# Side-chain substitutions in a minibinder against a DUF4913 domain-containing protein

This site asks a binder to complement two kinds of chemistry at once. Glutamates, which favor water or polar partners, lie beside aromatic rings and prolines, which offer surface for nonpolar packing. The target is a DUF4913 domain-containing protein from Micrococcales, possibly a single domain of it, and the binder is a helical protein of 81 residues. All structures and all effects of sequence changes are inferred from computational prediction, not measured.

Target sequence: MTDSFDFDSPEFEGEEQPTQEAPTQEAPTLFYGTVDEFVREHLRFKYRRTVGRPGRADLRWKAAWWESEEAISRLESIWRTWENARQDPIGLSDWWINHCDRQMAVLLSSTGPFAQSDDENKPGDPLPYAPPPAHFFEPERPA

Starting binder sequence: QSEAERLLRRMKELEREQLEIAKKMRPLRRKFLANNPGLDPSSEEVQRNSPDYRSYQRNFRKLIRLHREYVKVYKKYKKAQ

The two are predicted to dock like this:
């Protein structure tokens, strides 16, 4: 030892060591319970873009995004890949580049699912949002 | 107050109807996806040719109409208070 029976790193000294990240025997629980919660509480604030009719903006979005079955599917993918990515130090960079940016490019396109929307916002605002019908999305984690 | 009570009662009716439609809609979507792996659900040809998707779509549209009515009634309820 180091004389070291005494040698080691300080994390062995005098205190319980909870630093072993307990091996997770189960899949991580979801941070958001539905795709709607993810859009409402996270995505619309993290992916701010100016949207509006032709002549007012280049990008399109609908506050009631859940009226588009395509948008629901793409946003579910963005959400669930985010849930996976948040567990990994490099995962969020991959999520931005390979999942979020690619899906949002389709959703915001003037030829995408929101091409007929007149909804608009101002520069710097979150994406427009309107709540879905009650019970439209069933929670995927315990309330 | 009587008007507000009537509008609140209508809102509760609409919420109940939305719940019933949502309960039917979700299994239909799951069934369609399970029966049609790898299909592009946005394709009009796929949509026309899938009875499960057509049934889901009818319920989806009905839920949207009920929600729009709920929003209209809610706005009247706020004014009646």
């Amino acid at each position: 030892m180091t004389d070291s029976f005494d040698f080691d790193s300080p994390e062995f000294e005098g205190e319980e060591q909870p630093t072993q990240e307990a091996p997770t025997q189960e899949a991580p629980t979801l941070f958001y319970g539905t795709v709607d919660e993810f859009v409402r509480e996270h995505l619309r604030f993290k992916y701010r873009r100016t949207v509006g009719r032709p002549g007012r903006a280049d990008l399109r979005w609908k506050a009631a995004w859940w009226e588009s079955e395509e948008a629901i599917s793409r946003l579910e993918s963005i959400w669930r890949t985010w849930e996976n990515a948040r567990q990994d130090p490099i995962g969020l960079s991959d999520w931005w580049i390979n999942h979020c940016d690619r899906q949002m490019a389709v959703l915001l396109s003037s030829t995408g699912p929101f091409a007929q929307s007149d909804d608009e916002n101002k520069p710097g605002d979150p994406l427009p949002y309107a709540p879905p019908p009650a019970h439209f999305f069933e929670p995927e984690r315990p309330a | 107050q009587s008007e507000a009570e009537r509008l609140l009662r209508r809102m509760k009716e609409l919420e109940r109807e939305q719940l019933e439609i949502a309960k039917k809609m979700r299994p239909l979507r799951r069934k369609f996806l399970a029966n049609n792996p790898g299909l592009d659900p946005s394709s009009e040809e796929v949509q026309r040719n899938s009875p499960d998707y057509r049934s889901y779509q009818r319920n989806f549209r009905k839920l949207i109409r009920l929600h729009r009515e709920y929003v209209k009634v809610y706005k009247k309820y706020k004014k009646a208070q």

The target presents a helical region containing Trp66, Glu67, Glu69, Ser73 and Glu76, and a loop running from Pro131 through His135 and Phe136 to Glu138. The binder meets them with its first and third helices. Substituted positions always belong to the binder. Each mutant is made from, and compared with, the best design so far, called the working design.

## Tyr56Asp

Incorporating Tyr56Asp is predicted to reduce affinity. In the starting design, Tyr56 on the third helix lies against target Glu69, whereas the mutant cannot be placed reliably on the target. Aspartate removes the ring and would bring a negative charge toward a glutamate, either of which could be responsible. The starting design remains the working design.

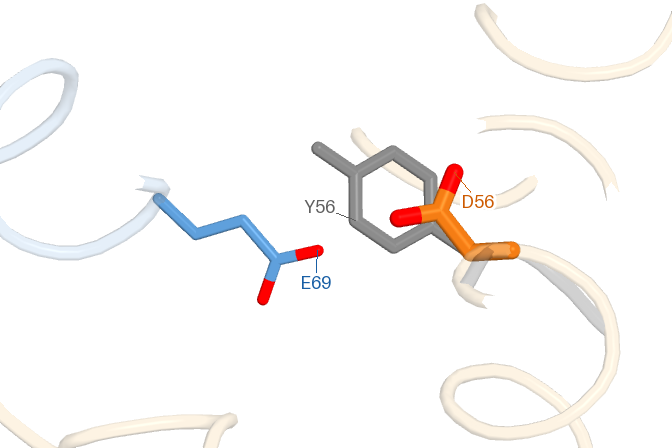
Tyr56Asp overlaid on the earlier pose near target Glu69, with the old side chain gray, the new one orange and target residues blue. These views use one predicted model apiece and draw its polar contacts as dashes; the text follows the consensus of the predictions, so the two can differ.

## Ile64Tyr

In the Ile64Tyr variant, predicted recognition of the target is poorer than in the working design. Ile64, on the third helix, rests against target Trp66 and Glu67, and no dependable binding mode emerges with tyrosine. The longer, rigid side chain may fit this space badly, so isoleucine stays.

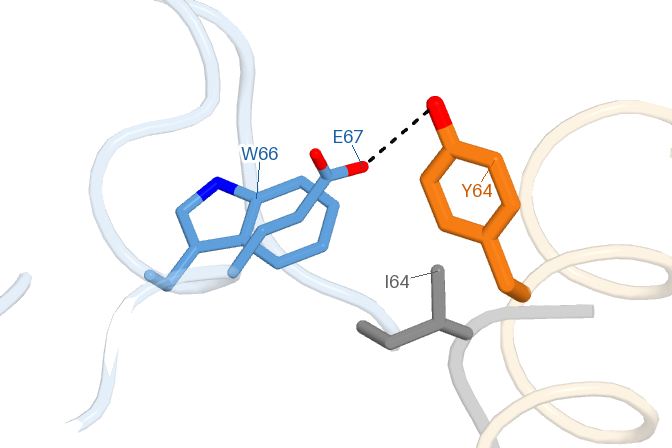
Ile64Tyr beside target Trp66 and Glu67.

## Arg29Gln

With Arg29Gln in place, the binder is expected to bind less well. Arg29 extends from the first helix to form a salt bridge with target Glu76. Glutamine is shorter and neutral, and the modelled complex becomes uncertain. Loss of the ion pair is a likely cause, and arginine is retained.

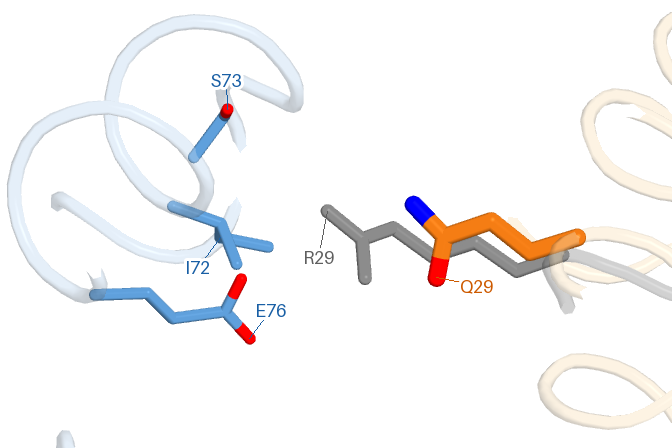
Arg29Gln overlaid on the earlier pose, with target Ile72, Ser73 and Glu76.

## Leu19Tyr

Incorporating Leu19Tyr leaves predicted affinity about the same. Both leucine and tyrosine reach from the first helix to target His135, and elsewhere binder Gln57 gains a hydrogen bond to target Glu69. The histidine appears to accept either an aliphatic or an aromatic neighbor here. The substitution is not adopted.

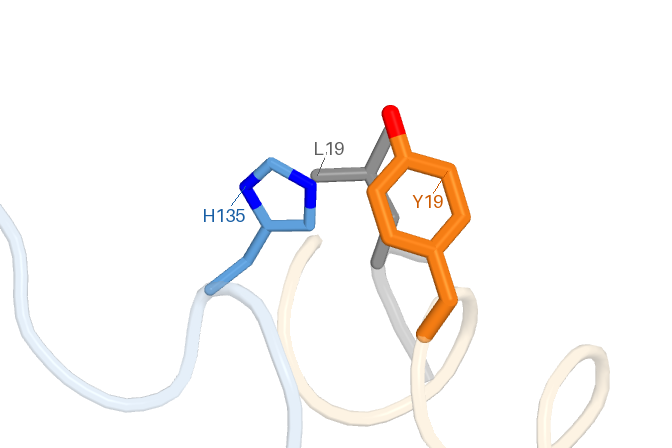
Leu19Tyr next to target His135.

## Gln57Met

In the Gln57Met variant, modelled recognition is greatly improved. Gln57, on the third helix, has no persistent partner in the working design. Methionine lies against target Glu69, and binder Ile64 gains contact with target Phe136. A glutamate has methylene groups beneath its charged tip, and a flexible nonpolar chain may exploit them to seat the helix better. This mutant becomes the working design.

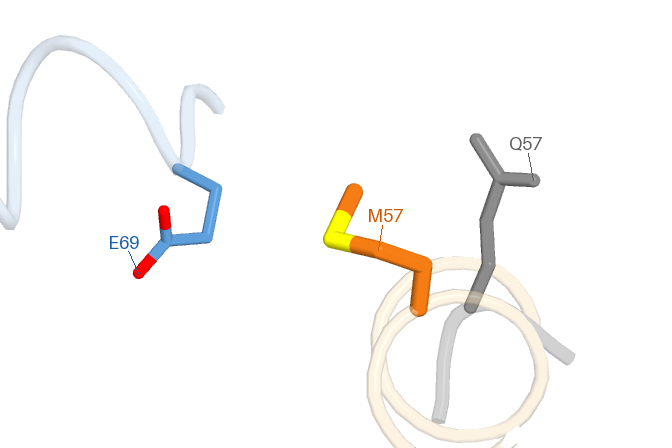
Gln57Met beside target Glu69.

## Met57Lys

With Met57Lys in place, the binder is predicted to bind much more weakly. Lysine might seem a natural partner for target Glu69, but it loses methionine's contact there and forms no lasting replacement. Binder Ile64 also parts from target Phe136. Together with the glutamine result, this suggests that nonpolar packing serves position 57 better than polarity or complementary charge. Met57 is kept.

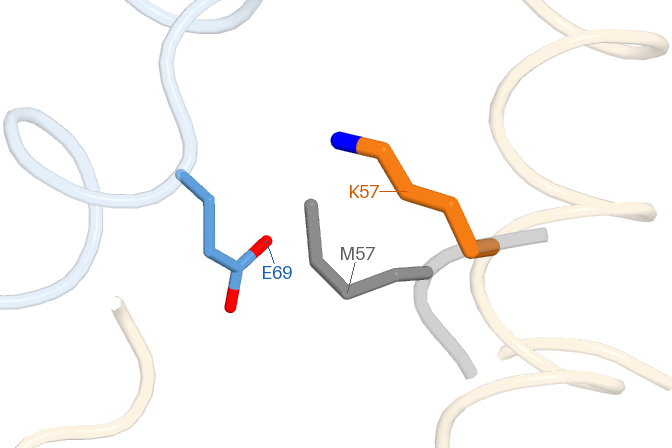
Met57Lys near target Glu69.

## Phe60Ala

Incorporating Phe60Ala is not expected to alter affinity appreciably. Phe60, on the third helix, spans target Glu67, Ser68, Glu69, Ile72 and Phe136, of which alanine keeps only Phe136. The binder shifts, losing the polar links from its Arg29 and Tyr56 to target Glu69 and from its Arg26 to the backbone of target His135.

In exchange, Arg29 pairs with target Glu140, though near the like charge of target Arg80, and binder Pro41 meets that arginine. The new arrangement may offset the losses, so the result does not show that the ring is idle. Phe60 remains.

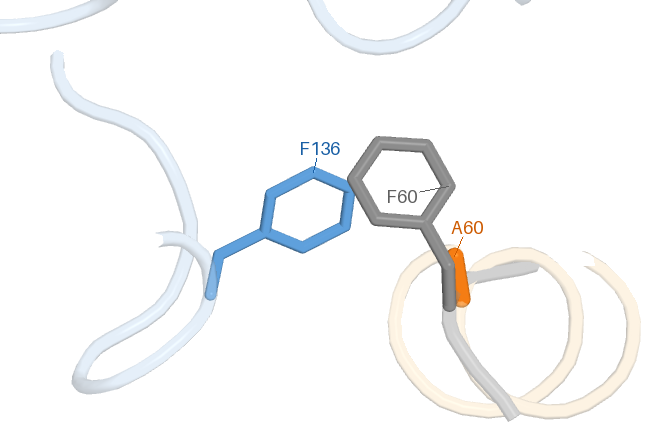
Phe60Ala and target Phe136, with the earlier binder overlaid on the new pose.

## Arg29Lys, Arg30Lys and Ile64Ala

In the variant combining Arg29Lys, Arg30Lys and Ile64Ala, predicted recognition is far poorer. In the working design, Arg29 forms salt bridges with target Glu69 and Glu76, its neighbor Arg30 pairs with target Glu138, and Ile64 contacts target Trp66, Glu67 and Phe136. The mutant yields no trustworthy complex. Lysine preserves charge but lacks arginine's broad hydrogen-bonding group, while alanine removes nonpolar bulk. Their contributions cannot be separated, and none is carried forward.

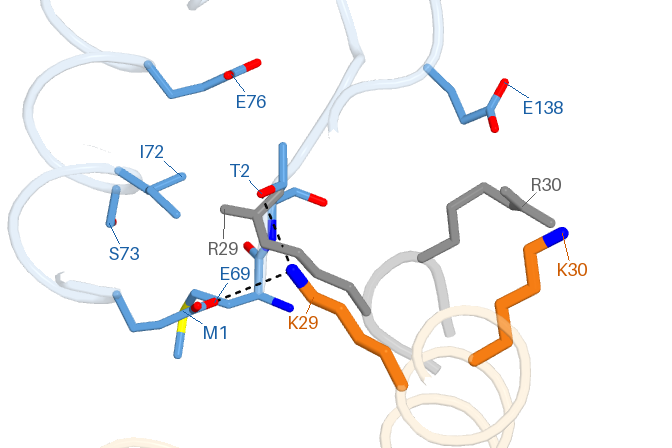
Arg29Lys and Arg30Lys, with target residues including Glu69, Ser73, Glu76 and Glu138.

## Ala22Ile

With Ala22Ile in place, the binder is expected to bind better. Ala22, on the first helix, only grazes target His135, whereas isoleucine packs against both His135 and Phe136. Covering these rings with a larger hydrophobic group apparently outweighs the contacts that binder Ile64 loses with target Trp66 and Phe136. Ile22 joins Met57 in the working design.

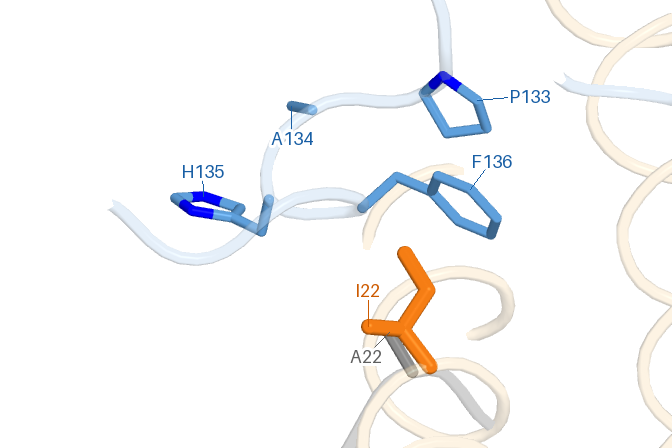
Ala22Ile beside target Pro133, Ala134, His135 and Phe136.

## Leu63Ala

Incorporating Leu63Ala has little effect on predicted affinity. Leu63, on the third helix, contacts target Pro133 and Phe136, while alanine merely brushes Phe136. Binder Ile64 regains its contacts with target Trp66 and Phe136, which may compensate. The working design keeps leucine.

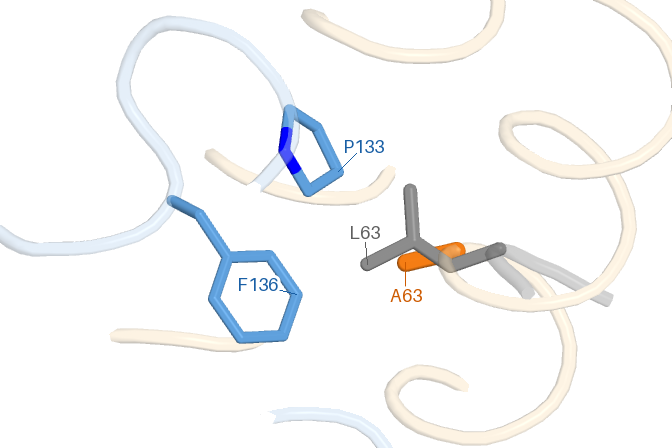
Leu63Ala near target Pro133 and Phe136.

## Arg26Asn, Arg29Lys and Tyr56Lys

In the variant carrying Arg26Asn, Arg29Lys and Tyr56Lys, computed recognition is much poorer. Asn26 still touches target Glu138 but loses arginine's salt bridge to it and the hydrogen bond to the backbone of target His135. Lys29 holds none of arginine's contacts with target Glu69, Ser73 and Glu76. Lys56 replaces tyrosine's packing and hydrogen bond to target Glu69 with a salt bridge.

Elsewhere, binder Gln18 and Ile64 gain contact with target Pro133 and Trp66, respectively, and binder Leu63 leaves Pro133. The new ion pair seems a poor exchange for the polar network, although no single substitution can be blamed. All are discarded.

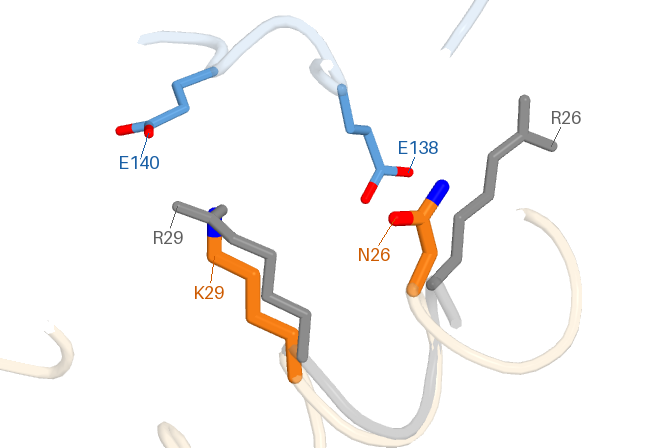
Arg26Asn and Arg29Lys with target Glu138 and Glu140, the earlier binder overlaid on the new pose.

## His67Lys

With His67Lys in place, predicted binding is far weaker. Binder His67, on the third helix, touches both target Trp66 and Pro133, but lysine keeps only the tryptophan. A compact, flat ring probably suits these two cyclic side chains better than a flexible, charged chain does. Histidine is retained.

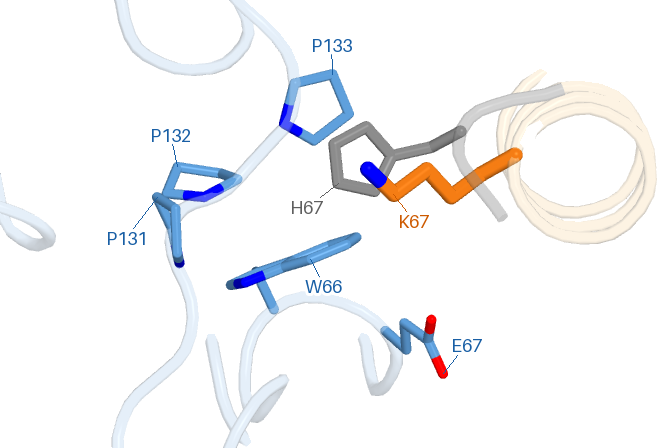
His67Lys with target Trp66, Glu67 and Pro131 to Pro133.

## Glu15Gln, Gln18Glu and Phe60Met

Incorporating Glu15Gln, Gln18Glu and Phe60Met is predicted to boost affinity. On the first helix, Gln15 makes a glancing contact with target Ala134 where glutamate had no regular partner, and position 18 stays marginal to target Pro133. Met60 keeps phenylalanine's contacts with target Trp66, Glu67 and Phe136 but gives up Glu69. Binder Leu63 and Ile64 both gain contact with target Trp66.

Flexible methionine may let the third helix settle against the tryptophan, but the benefit can be assigned only to the set. All three substitutions enter the working design.

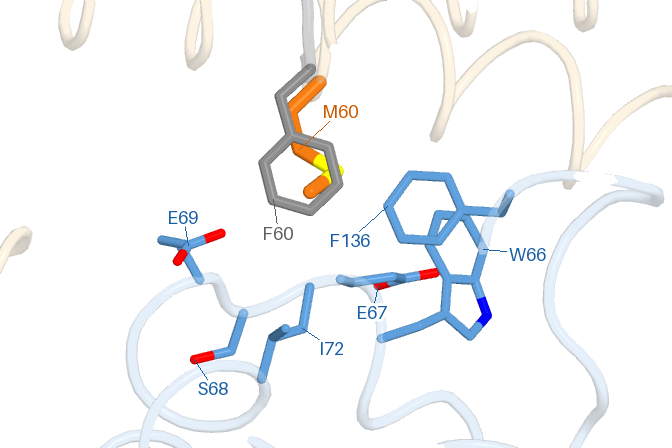
Phe60Met among target Trp66, Glu67, Ser68, Glu69, Ile72 and Phe136.

## Phe32Trp

In the Phe32Trp variant, predicted recognition is roughly equal to that of the working design. Either ring on the first helix lies against target Glu69. Tryptophan finds no additional partner, while binder Met25 loses target Phe136 and binder Met60 loses target Glu67. The extra bulk seems tolerated without benefit, and Phe32 stays.

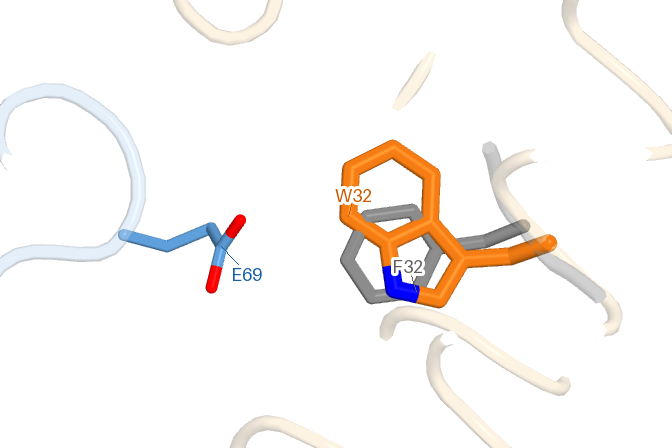
Phe32Trp beside target Glu69.

## Met60Val

With Met60Val in place, the binder is expected to bind much worse. Valine maintains none of methionine's contacts with target Trp66, Glu67 and Phe136. The pose shifts, and binder Arg29, Phe32 and Tyr56 stop packing against target Glu69, although binder His67 gains a hydrogen bond to the backbone of target Pro131.

Size alone is an inadequate explanation, since alanine was tolerated in an earlier background. Valine's β-branching may suit this helical position poorly, or this shifted pose may compensate less well. Met60 is kept.

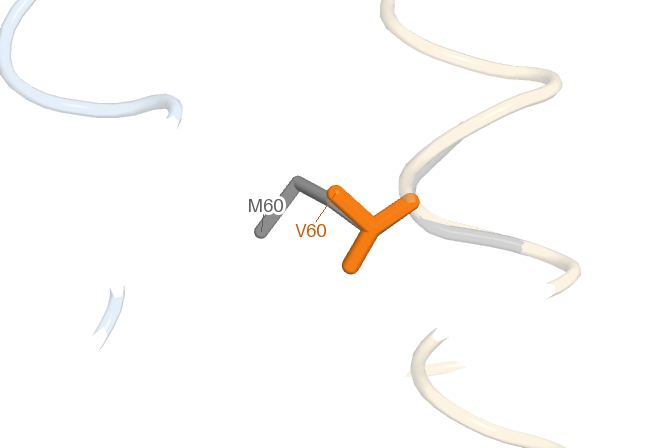
Met60Val, with the earlier binder overlaid on the new pose and no target residue near enough to be shown.

## Ile22Asn

Incorporating Ile22Asn lowers predicted affinity. Asparagine still contacts target Phe136, but trades isoleucine's packing on target His135 for a hydrogen bond to its backbone. Binder Leu19 and Met25 also lose their respective contacts with target His135 and Phe136. As with the alanine comparison, hydrophobic bulk appears to suit this position best, and Ile22 remains.

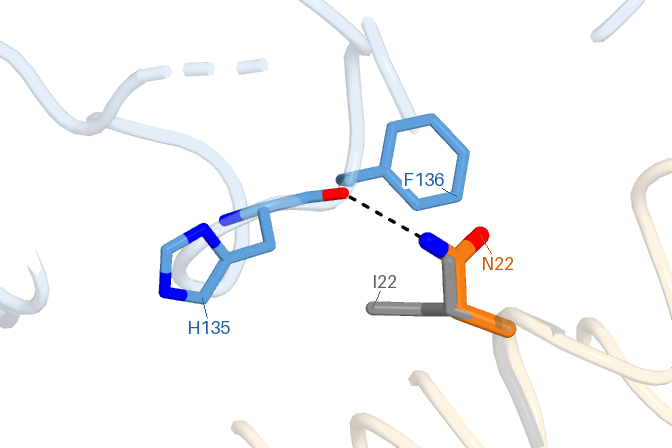
Ile22Asn with target His135 and Phe136, the earlier binder overlaid on the new pose.

## Lys12Glu, Arg29Lys and Met60Trp

In the variant with Lys12Glu, Arg29Lys and Met60Trp, modelled recognition is far poorer. Position 12, on the first helix, has no consistent target contact before or after. Lys29 again loses arginine's links to target Glu69, Ser73 and Glu76. Trp60 keeps methionine's partners and adds target Ser68, Glu69 and Ile72.

The binder shifts, bringing its His67 to target Pro132 and the backbone of Pro131, while its Met25 and Phe32 leave target Phe136 and Glu69, respectively. The broader contact at position 60 does not rescue the combination. Loss of Arg29 is a plausible but unisolated cause, and none of the substitutions is adopted.

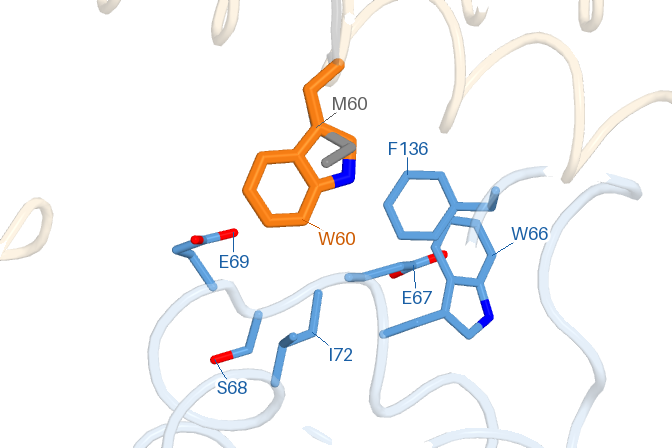
Met60Trp with target Trp66 to Glu69, Ile72 and Phe136, the earlier binder overlaid on the new pose.

## The resulting design and the preferences of the site

The best design carries Glu15Gln, Gln18Glu, Ala22Ile, Gln57Met and Phe60Met. It is predicted to bind far better than the starting design, with a confidently modelled interface.

Final binder sequence: QSEAERLLRRMKELQREELEIIKKMRPLRRKFLANNPGLDPSSEEVQRNSPDYRSYMRNMRKLIRLHREYVKVYKKYKKAQ

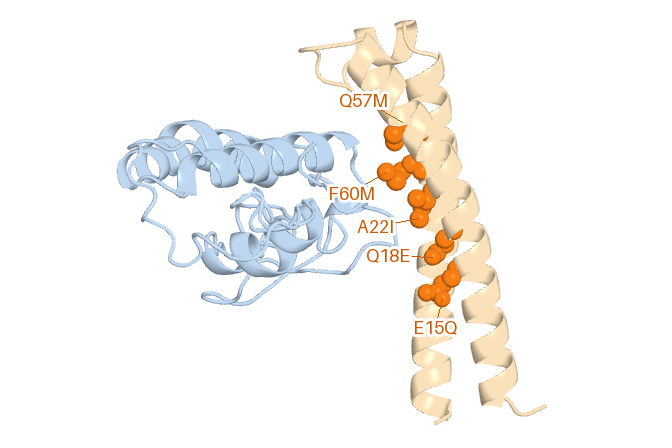
The whole final complex, with the target pale blue, the binder pale orange and side chains that differ from the start as orange spheres.

Against the target's rings, the predictions favor well-fitted, largely nonpolar side chains. Binder Ile22, flanked by Leu19 and Met25, covers target His135 and Phe136. Binder Met60, Leu63, Ile64 and His67 gather around target Trp66, with further contacts to Glu67, Pro133 and Phe136. Methionine is also favored at position 57, although its contact with target Glu69 does not persist in the final model, leaving its role partly unexplained.

Against the glutamates, the predictions favor side chains that combine packing with polar bonds. Binder Arg29 engages target Glu69, Ser73 and Glu76, and binder Tyr56 both covers and hydrogen-bonds to Glu69. Binder Arg26 links target Glu138 to the His135 backbone, though it was never changed alone.

The predictions argue against asparagine at 22, glutamine at 29, aspartate at 56, lysine at 57 or 67, valine at 60 and tyrosine at 64. Lysine at 29 is also suspect, since every combination containing it fared much worse. Larger rings at 19 and 32 bring no expected gain, and positive charge alone is no dependable way to engage this acidic surface.